The target is a DUF7793 domain-containing protein from Saprospira: MDELQKLGETQNSVFFLSVDGIIYIKTVNSMPLTKEVMQENFELVQKISLDLGRPLKVFAESSKMQRLNRCAREYMRSEEAKSYDQYVVGSALLTPNQLSKMLGNFIIGLRKQARPIKVFTNEVAALDWLKAL

The starting antibody Fv, numbered sequentially along each chain: VH: QVQLVQSGAEVKKPGSSVKVSCKASGGTFSDYAFSWVRQAPGQGLEWMGGIFIMYDIANYAQKFQGRVTITADESTSTAYMELSSLRSEDTAVYYCARSDLLTEHFDYFDVWGQGTMVTVSS VL: QSVLTQPPSVSGAPGQRVTISCTGGNSNIENFFNVHWYQQLPGAAPKLLIYGNSNRASGVPDRFSGSQSGTSASLAITGLQADDEADYYCQSLDPKTFRKFFGGGTQLTVL

Predicted complex (target, then binder):
């Protein structure tokens, strides 16, 4: 319903800006989430944050769970990957099913997060949560 | 064909540890979670814990927290369960079982190993 | 005891219908999570019968069926046969801890 302005794309995602200033990241294929793809996405987040002059509220949408290879899993824990947290206010992750939501939020709860992050099955709830950050 | 092949039966003394292996064949190992379920003689099934390979996260039943360690080796497609400070009540058959993380219903066990008898006696 | 409660035993004659209940305990299991059912023949590993409350696993005859209402689930076996004599377990997930739980098991005797 809200108009979205395309800001750019990566190998697996397209980035949009909403009228409410939220960044939508929509996954457009089912390719594995490799270290290189993660770096590309993080670099685009950084670029958009710097271009807008503020950290971003991110709404990430994926229609299915993406496969992570070993290098990607190790990269997610790296200091380089964590350095991108400064460009983000918080992230809402939309998943198609309740079991994936519960697993995602369980995994998130196991570690202290630098920024708010939460998994949802309902788009409206996710956006409301982001707006309140 | 998908199979889970477990290591052989073990006899252990109280106070020792046991490590049981579960080698998976068929499919991509990182697509799965592997759980350990035990069954004492004449008793029911008891979930001990499991590991999500893709996330490298183990989760344990409260009863076994602190005594059980579940690990995996992706290079050999093998999951492991180590139970320490063994007691006679740990005498049981230990099963590995797997769940497919890429489905919408990854909370049930679609494939089971043959079981490993562990006997704890003096 | 178990978070999921099953009757310890049920019995029936060949050709009859039996049901096995699985009832969630207090607080730790929510009624929106799926219940799964396993058959364990004597001396064998468990085998999946029903997943997601009512879906039959591959190769399971349609005389096995599952249902759920509220915090209670049920496995029904119609046309009972001698080789249905086994132990039956329900299983679910605690959403707060992401831990899995089996019911205590039900021994089915075919008279």
């Amino acid at each position: 319903m809200d108009e979205l302005q395309k800001l750019g794309e990566t190998q697996n995602s397209v980035f949009f800006l909403s009228v409410d200033g939220i960044i939508y990241i929509k996954t457009v294929n089912s390719m594995p989430l490799t270290k290189e793809v993660m770096q590309e996405n993080f670099e685009l987040v950084q670029k958009i944050s710097l271009d807008l002059g503020r950290p971003l509220k991110v709404f990430a949408e994926s229609s299915k769970m993406q496969r992570l290879n070993r290098c990607a899993r190790e990269y997610m824990r790296s200091e380089e990957a964590k350095s991108y947290d400064q460009y983000v206010v918080g992230s809402a992750l939309l998943t198609p099913n309740q079991l994936s939501k519960m697993l995602g939020n369980f995994i998130i709860g196991l570690r202290k997060q630098a920024r708010p992050i939460k998994v949802f099955t309902n788009e409206v709830a996710a956006l409301d949560w982001l707006k309140a950050l | 064909q998908v199979q889970l092949v477990q290591s052989g039966a073990e006899v252990k003394k109280p106070g020792s540890s046991v490590k049981v292996s579960c080698k998976a064949s068929g499919g991509t190992f990182s697509d799965y979670a592997f759980s350990w379920v035990r069954q004492a003689p004449g008793q029911g099934l008891e979930w001990m814990g499991g590991i999500f390979i893709m996330y490298d996260i183990a989760n344990y039943a409260q009863k076994f927290q602190g005594r059980v360690t579940i690990t995996a080796d992706e290079s050999t497609s093998t999951a492991y369960m180590e139970l320490s400070s063994l007691r006679s009540e740990d005498t049981a058959v230990y099963y590995c079982a797997r769940s497919d993380l890429l489905t919408e219903h990854f909370d049930y066990f679609d494939v089971w190993g043959q079981g490993t008898m562990v006997t704890v006696s003096s | 005891q178990s978070v999921l409660t099953q009757p310890p035993s049920v019995s029936g004659a060949p050709g009859q219908r039996v049901t096995i209940s699985c009832t969630g305990g207090n607080s730790n299991i929510e009624n929106f999570f799926n219940v799964h059912w396993y058959q364990q023949l004597p001396g064998a590993a468990p085998k999946l019968l029903i997943y997601g409350n009512s879906n039959r696993a591959s190769g399971v005859p349609d005389r096995f069926s599952g249902s759920q209402s509220g915090t209670s689930a049920s496995l029904a076996i119609t046309g009972l046969q001698a080789d249905d004599e086994a132990d039956y377990y329900c299983q679910s997930l605690d959403p707060k801890t992401f831990r899995k739980f089996f019911g205590g098991g039900t021994q089915l005797t075919v008279l």

All structures and outcomes here are computed, not measured by experiment.

Q: Heavy-chain Ile57 rests against target Ile107 and Leu110, and light-chain Phe98 against target Leu99, Met102, Leu103 and Phe106. With I57K and F98M, would the binder hold on more firmly?

A: No, it is predicted to hold less firmly, so the starting design remains the baseline. No reliable pose emerges, but a charged lysine plausibly suits this hydrophobic helix poorly.

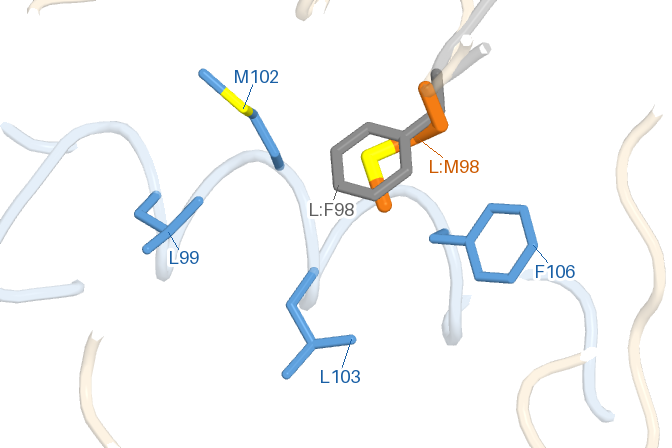
Light-chain F98M beside target Leu99, Met102, Leu103 and Phe106, with the old side chain gray, the new one orange and the target's residues blue. Here and below, any dashes link polar atoms that lie close in one sampled model; the description keeps to bonds found in a majority of the models.

Q: Heavy-chain Thr28 touches target Arg67. Heavy-chain Met54 meets target Arg67 and Leu68, with a backbone hydrogen bond to Arg73, while heavy-chain Phe106 covers target Leu99, Ser100 and Leu103. Would T28D, M54S and F106Y disrupt binding?

A: Yes, predicted binding is badly disrupted. The new contacts are uncertain, though serine is probably too short to replace methionine's packing.

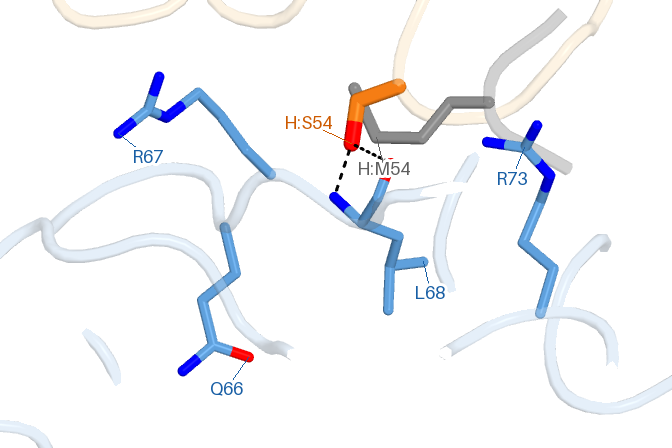
Heavy-chain M54S near target Gln66, Arg67, Leu68 and Arg73.

Q: Next to heavy-chain Met54, Tyr55 contacts target Met65, Leu68 and Ile107, while heavy-chain Leu102 grazes target Arg67. What is the expected outcome of M54I, Y55T and L102I?

A: Probably much diminished binding, with no dependable pose. Shorter, branched side chains at 54 and 55 may leave target Leu68 poorly covered.

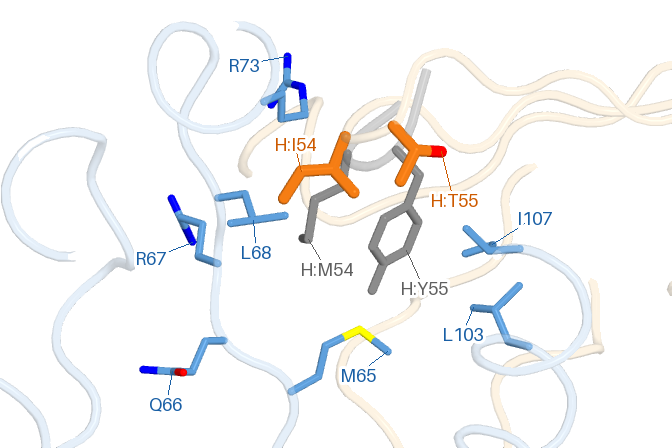
Heavy-chain M54I and Y55T, laid onto the baseline's pose, near target Met65, Arg67, Leu68 and Ile107.

Q: On the heavy chain, Ile53 brushes target Arg73, Glu104 skims target Asn97 and Leu99, and Asp107 leans on that same leucine. Do I53K, E104I and D107V weaken binding?

A: Yes, predicted binding falls sharply, and the binder's placement is unclear. All three replacements make it more positive, which may be unwelcome near the target's arginines.

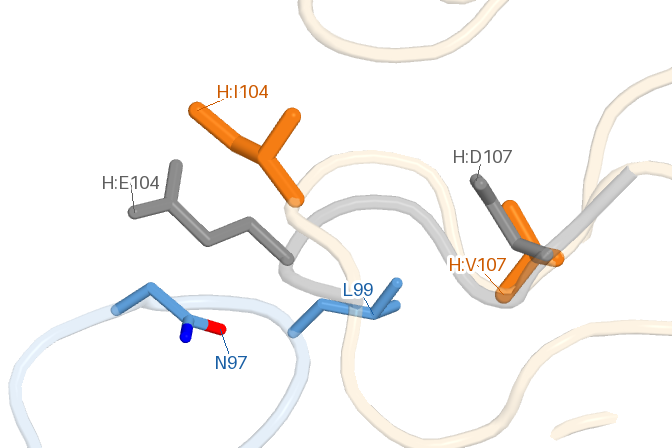
Heavy-chain E104I and D107V, overlaid on the baseline's pose, with target Asn97 and Leu99.

Q: Heavy-chain Phe106 and Asp107 share target Leu99, and light-chain Pro95 touches target Met102. With F106T, D107I and P95Y, would the grip be firmer?

A: No, the modelled grip is far looser, without a trustworthy pose. Threonine may cover too little of the helix, and tyrosine may crowd target Met102.

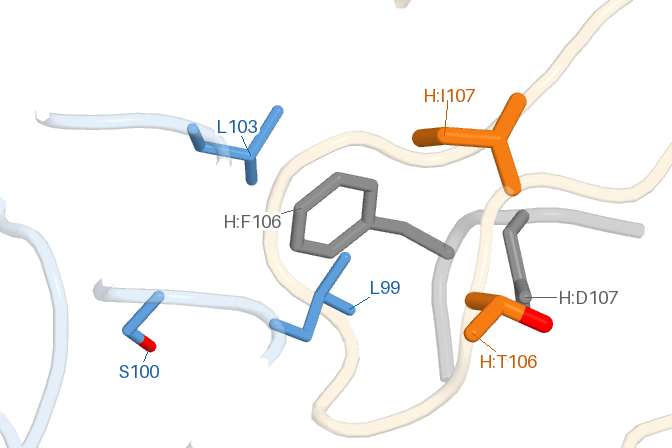
Heavy-chain F106T and D107I beside target Leu99, Ser100 and Leu103.

Q: Heavy-chain Ala33 has no lasting target contact, heavy-chain Ile53 just reaches target Arg73, and light-chain Phe33 sits on target Met102. Would heavy-chain A33S and I53L with light-chain F33Y disrupt binding?

A: No, predicted binding looks undisturbed, and the baseline stays. Heavy-chain Leu53 makes a backbone hydrogen bond to target Arg73, heavy-chain Asp56 gains a salt bridge to target Arg77, and light-chain Tyr33 adds target Leu99. These extra contacts bring no evident advantage.

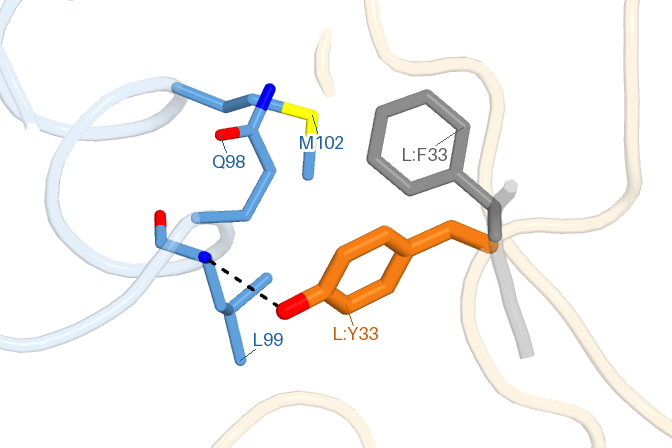
Light-chain F33Y with target Gln98, Leu99 and Met102.

Q: What is expected from pairing light-chain F33Y, over target Met102, with heavy-chain T28I, where threonine touches target Arg67?

A: Probably unchanged binding, so this step is not carried forward. The isoleucine keeps the Arg67 contact, and the tyrosine spans target Gln98, Leu99 and Met102. Both positions seem tolerant.

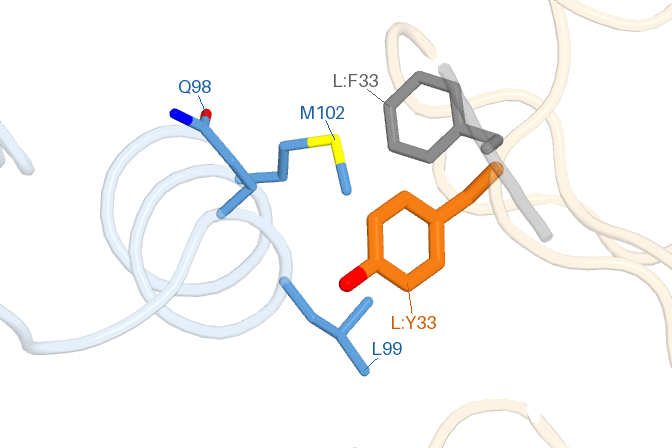
Light-chain F33Y alongside target Gln98, Leu99 and Met102.

Q: Heavy-chain Ser30 grazes target Arg73, while heavy-chain Tyr55 and Phe106 cover target Leu68 and Leu99, respectively. Do S30R, Y55K and F106Y weaken binding?

A: Yes, severely in the prediction, which yields no settled pose. Lysine would bring charge among hydrophobic residues, and the new arginine may repel target Arg73.

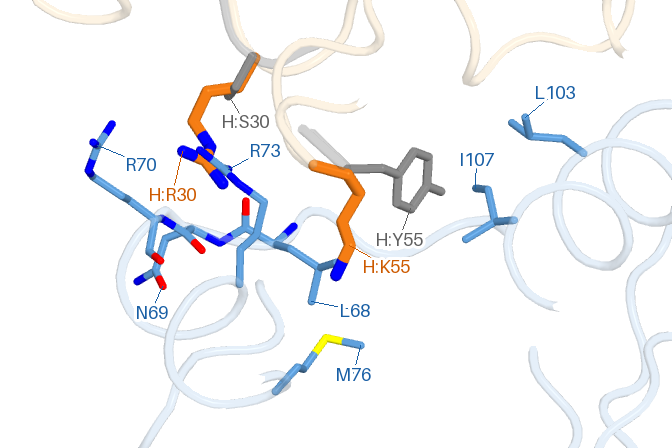
Heavy-chain Y55K and S30R, laid onto the baseline's pose, near target Leu68, Arg70, Arg73 and Ile107.

Q: Heavy-chain Tyr55 spans target Met65, Leu68 and Ile107, and light-chain Phe98 lies along the helix around target Met102. With Y55F and F98Y, would the binder hold more firmly?

A: No, it is predicted to hold far less firmly, and its contacts cannot be assigned. One ring merely loses a hydroxyl and the other gains one, suggesting that at least one site is very particular about polarity or fit.

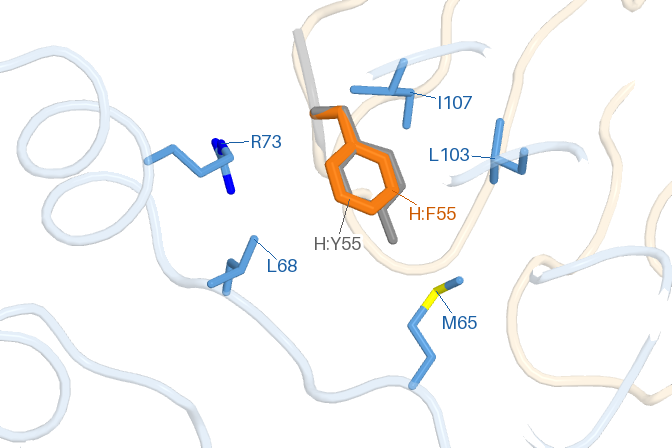
Heavy-chain Y55F, overlaid on the baseline's pose, with target Met65, Leu68, Arg73 and Ile107.

Q: Heavy-chain Ile53 brushes target Arg73, and light-chain Thr97 skims target Phe106, which light-chain Phe98 contacts more fully. Would I53L, T97R and F98Y disrupt binding?

A: Yes, computed binding is heavily disrupted, leaving no credible pose. I53L was tolerated earlier, so suspicion falls on the light-chain pair. F98Y recurs from the previous step and may bury a hydroxyl without a partner.

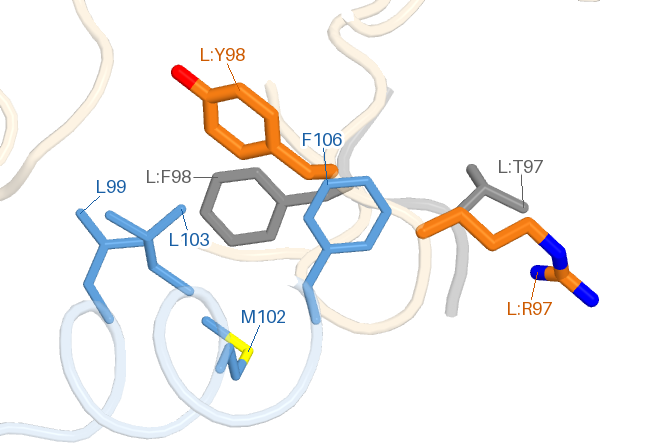
Light-chain F98Y and T97R, laid onto the baseline's pose, beside target Leu99, Met102, Leu103 and Phe106.

Q: Light-chain Asp94 has no stable target contact. What is expected when D94H joins heavy-chain T28I, at target Arg67, and light-chain F33Y, at target Met102?

A: Probably improved binding, and this becomes the baseline. The isoleucine only brushes Arg67, the tyrosine rests on target Gln98, and the histidine makes no lasting contact. The other two replacements were neutral as a pair, which points to D94H. The contacts do not explain it, though an effect on loop shape is possible.

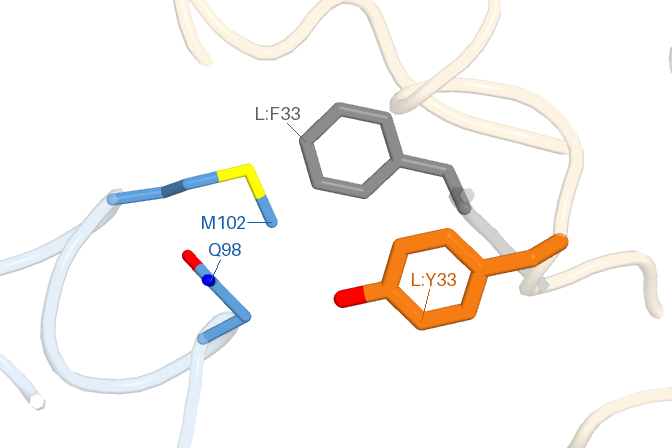
Light-chain F33Y near target Gln98 and Met102.

Q: Heavy-chain Phe52 meets target Leu103, heavy-chain Ser99 has no steady target partner, and light-chain Tyr33 now touches target Gln98. Do F52L, S99G and Y33L weaken binding?

A: No, they strengthen predicted binding, and all three enter the baseline. Heavy-chain Leu52 hardly reaches target Leu103, while light-chain Leu33 covers target Gln98, Leu99 and Met102. Heavy-chain Ile57, Leu101 and Leu102 gain target Phe106, Met65 and Arg67, respectively, although heavy-chain Phe106 loses target Ser100 and light-chain Phe98 loses target Leu99. Smaller side chains may let the loops resettle.

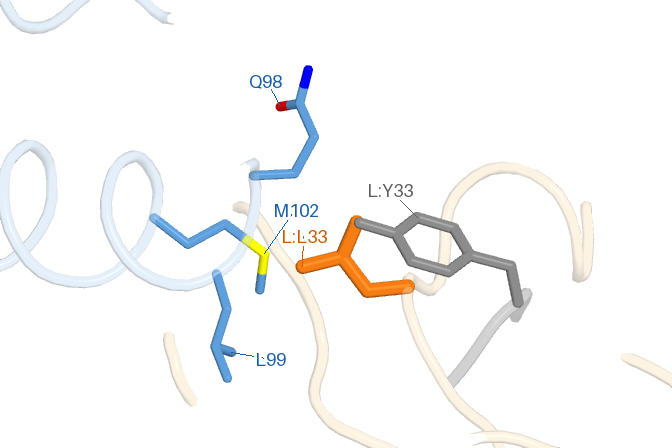
Light-chain Y33L with target Gln98, Leu99 and Met102.

Q: Light-chain Leu33 covers target Gln98, Leu99 and Met102, and light-chain Pro95 shares that methionine. With L33Y and P95V, would the hold be firmer?

A: Yes, the predicted hold is firmer, and both join the baseline. Each position keeps its partners, and heavy-chain Asp56 now meets target Arg73. Valine may relax the loop while remaining compact and nonpolar, but this step cannot separate the two replacements.

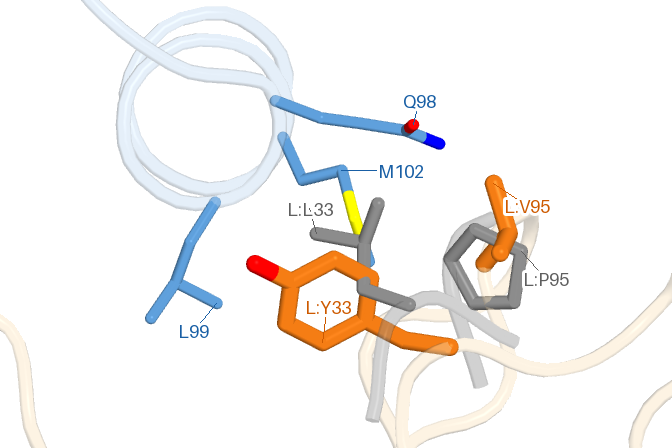
Light-chain L33Y and P95V beside target Gln98, Leu99 and Met102.

Q: Heavy-chain Asp56 touches target Arg73, light-chain Tyr33 covers target Gln98, Leu99 and Met102, and light-chain Phe98 meets target Met102, Leu103 and Phe106. Would D56N, Y33F and F98H disrupt binding?

A: Yes, modelled binding suffers greatly. The phenylalanine and histidine keep their positions' partners, and histidine even hydrogen-bonds to the backbone of target Met102, but asparagine lets go of Arg73. Lost charge attraction or a more polar ring on the helix may outweigh the new bond.

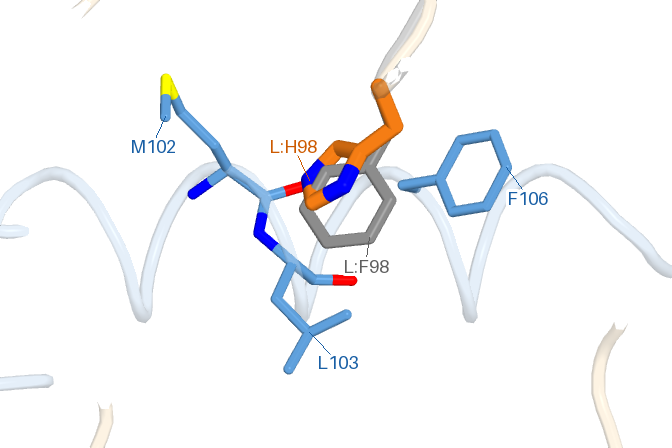
Light-chain F98H with target Met102, Leu103 and Phe106.

Q: Heavy-chain Ile57 contacts target Phe106, Ile107 and Leu110, while heavy-chain Phe106 contacts target Leu99 and Leu103. What is the expected outcome of heavy-chain I57W and F106Y?

A: Probably greatly diminished binding. Tyrosine keeps both leucines, but tryptophan loses target Ile107, and heavy-chain Asp56 and Asn59 lose their packing. The bulky ring may displace that loop, and the added hydroxyl may suit the leucines poorly.

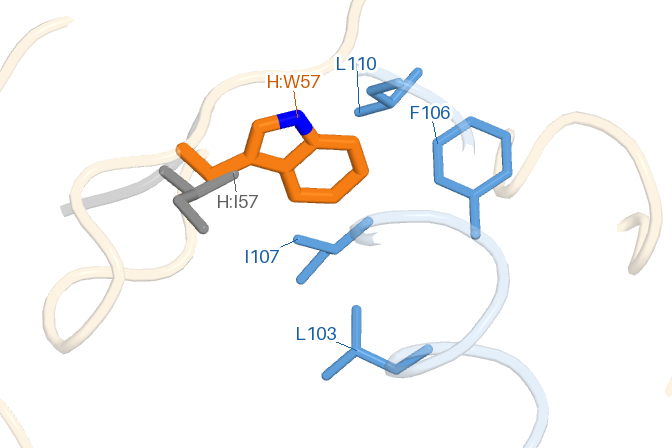
Heavy-chain I57W near target Leu103, Phe106, Ile107 and Leu110.

Q: Heavy-chain Tyr55 rests on target Leu68 and Ile107, and heavy-chain Phe106 on target Leu99 and Leu103. Do Y55H and F106E weaken binding?

A: Yes, predicted binding is far weaker. Histidine gains a backbone hydrogen bond to target Arg77 but loses Leu68, and glutamate keeps only target Leu99. Polar groups apparently cannot make up for the lost hydrophobic packing.

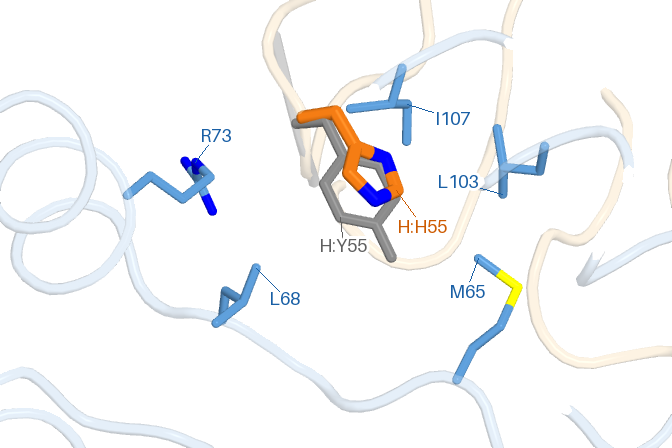
Heavy-chain Y55H with target Met65, Leu68, Arg73 and Ile107.

The best design comes from the L33Y and P95V step and is predicted to bind far better than the start. It carries heavy-chain T28I, F52L and S99G and light-chain F33Y, D94H and P95V: VH: QVQLVQSGAEVKKPGSSVKVSCKASGGIFSDYAFSWVRQAPGQGLEWMGGILIMYDIANYAQKFQGRVTITADESTSTAYMELSSLRSEDTAVYYCARGDLLTEHFDYFDVWGQGTMVTVSS VL: QSVLTQPPSVSGAPGQRVTISCTGGNSNIENFYNVHWYQQLPGAAPKLLIYGNSNRASGVPDRFSGSQSGTSASLAITGLQADDEADYYCQSLHVKTFRKFFGGGTQLTVL

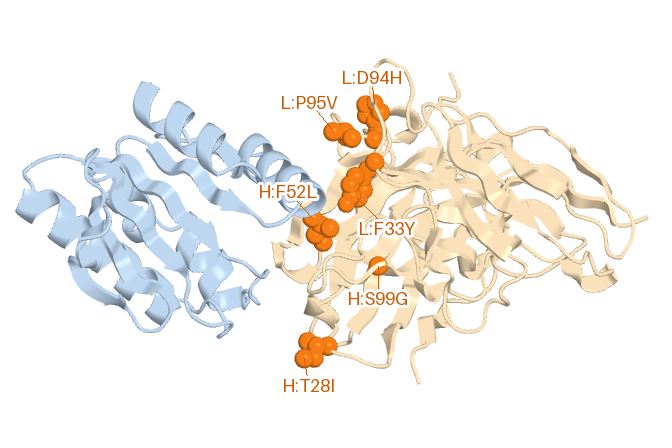
The final complex, with the target pale blue, the binder pale orange and the side chains that differ from the start as orange spheres.

The predictions favor close-fitting, nonpolar cover for the target helix from Leu99 to Leu110, supplied by heavy-chain Ile57 and Phe106 and light-chain Phe98. Heavy-chain Met54, Tyr55, Leu101 and Leu102 extend that cover over the target loop from Met65 to Leu68. Acidic heavy-chain residues complete the interface: Asp31 pairs with target Arg67, Glu74 with target Arg73, and Glu104 hydrogen-bonds to target Asn97 and Ser100.

The predicted gains come from around this core, in combinations that include light-chain His94, a compact valine at light-chain 95, tyrosine or leucine at light-chain 33, and smaller residues at heavy-chain 52 and 99. Every step that altered heavy-chain 54, 55, 57, 106 or 107 or light-chain 98 fared worse, though none was changed alone. The predictions therefore favor keeping those side chains, and avoiding added polarity or excess bulk against the helix and added positive charge near the target's arginines.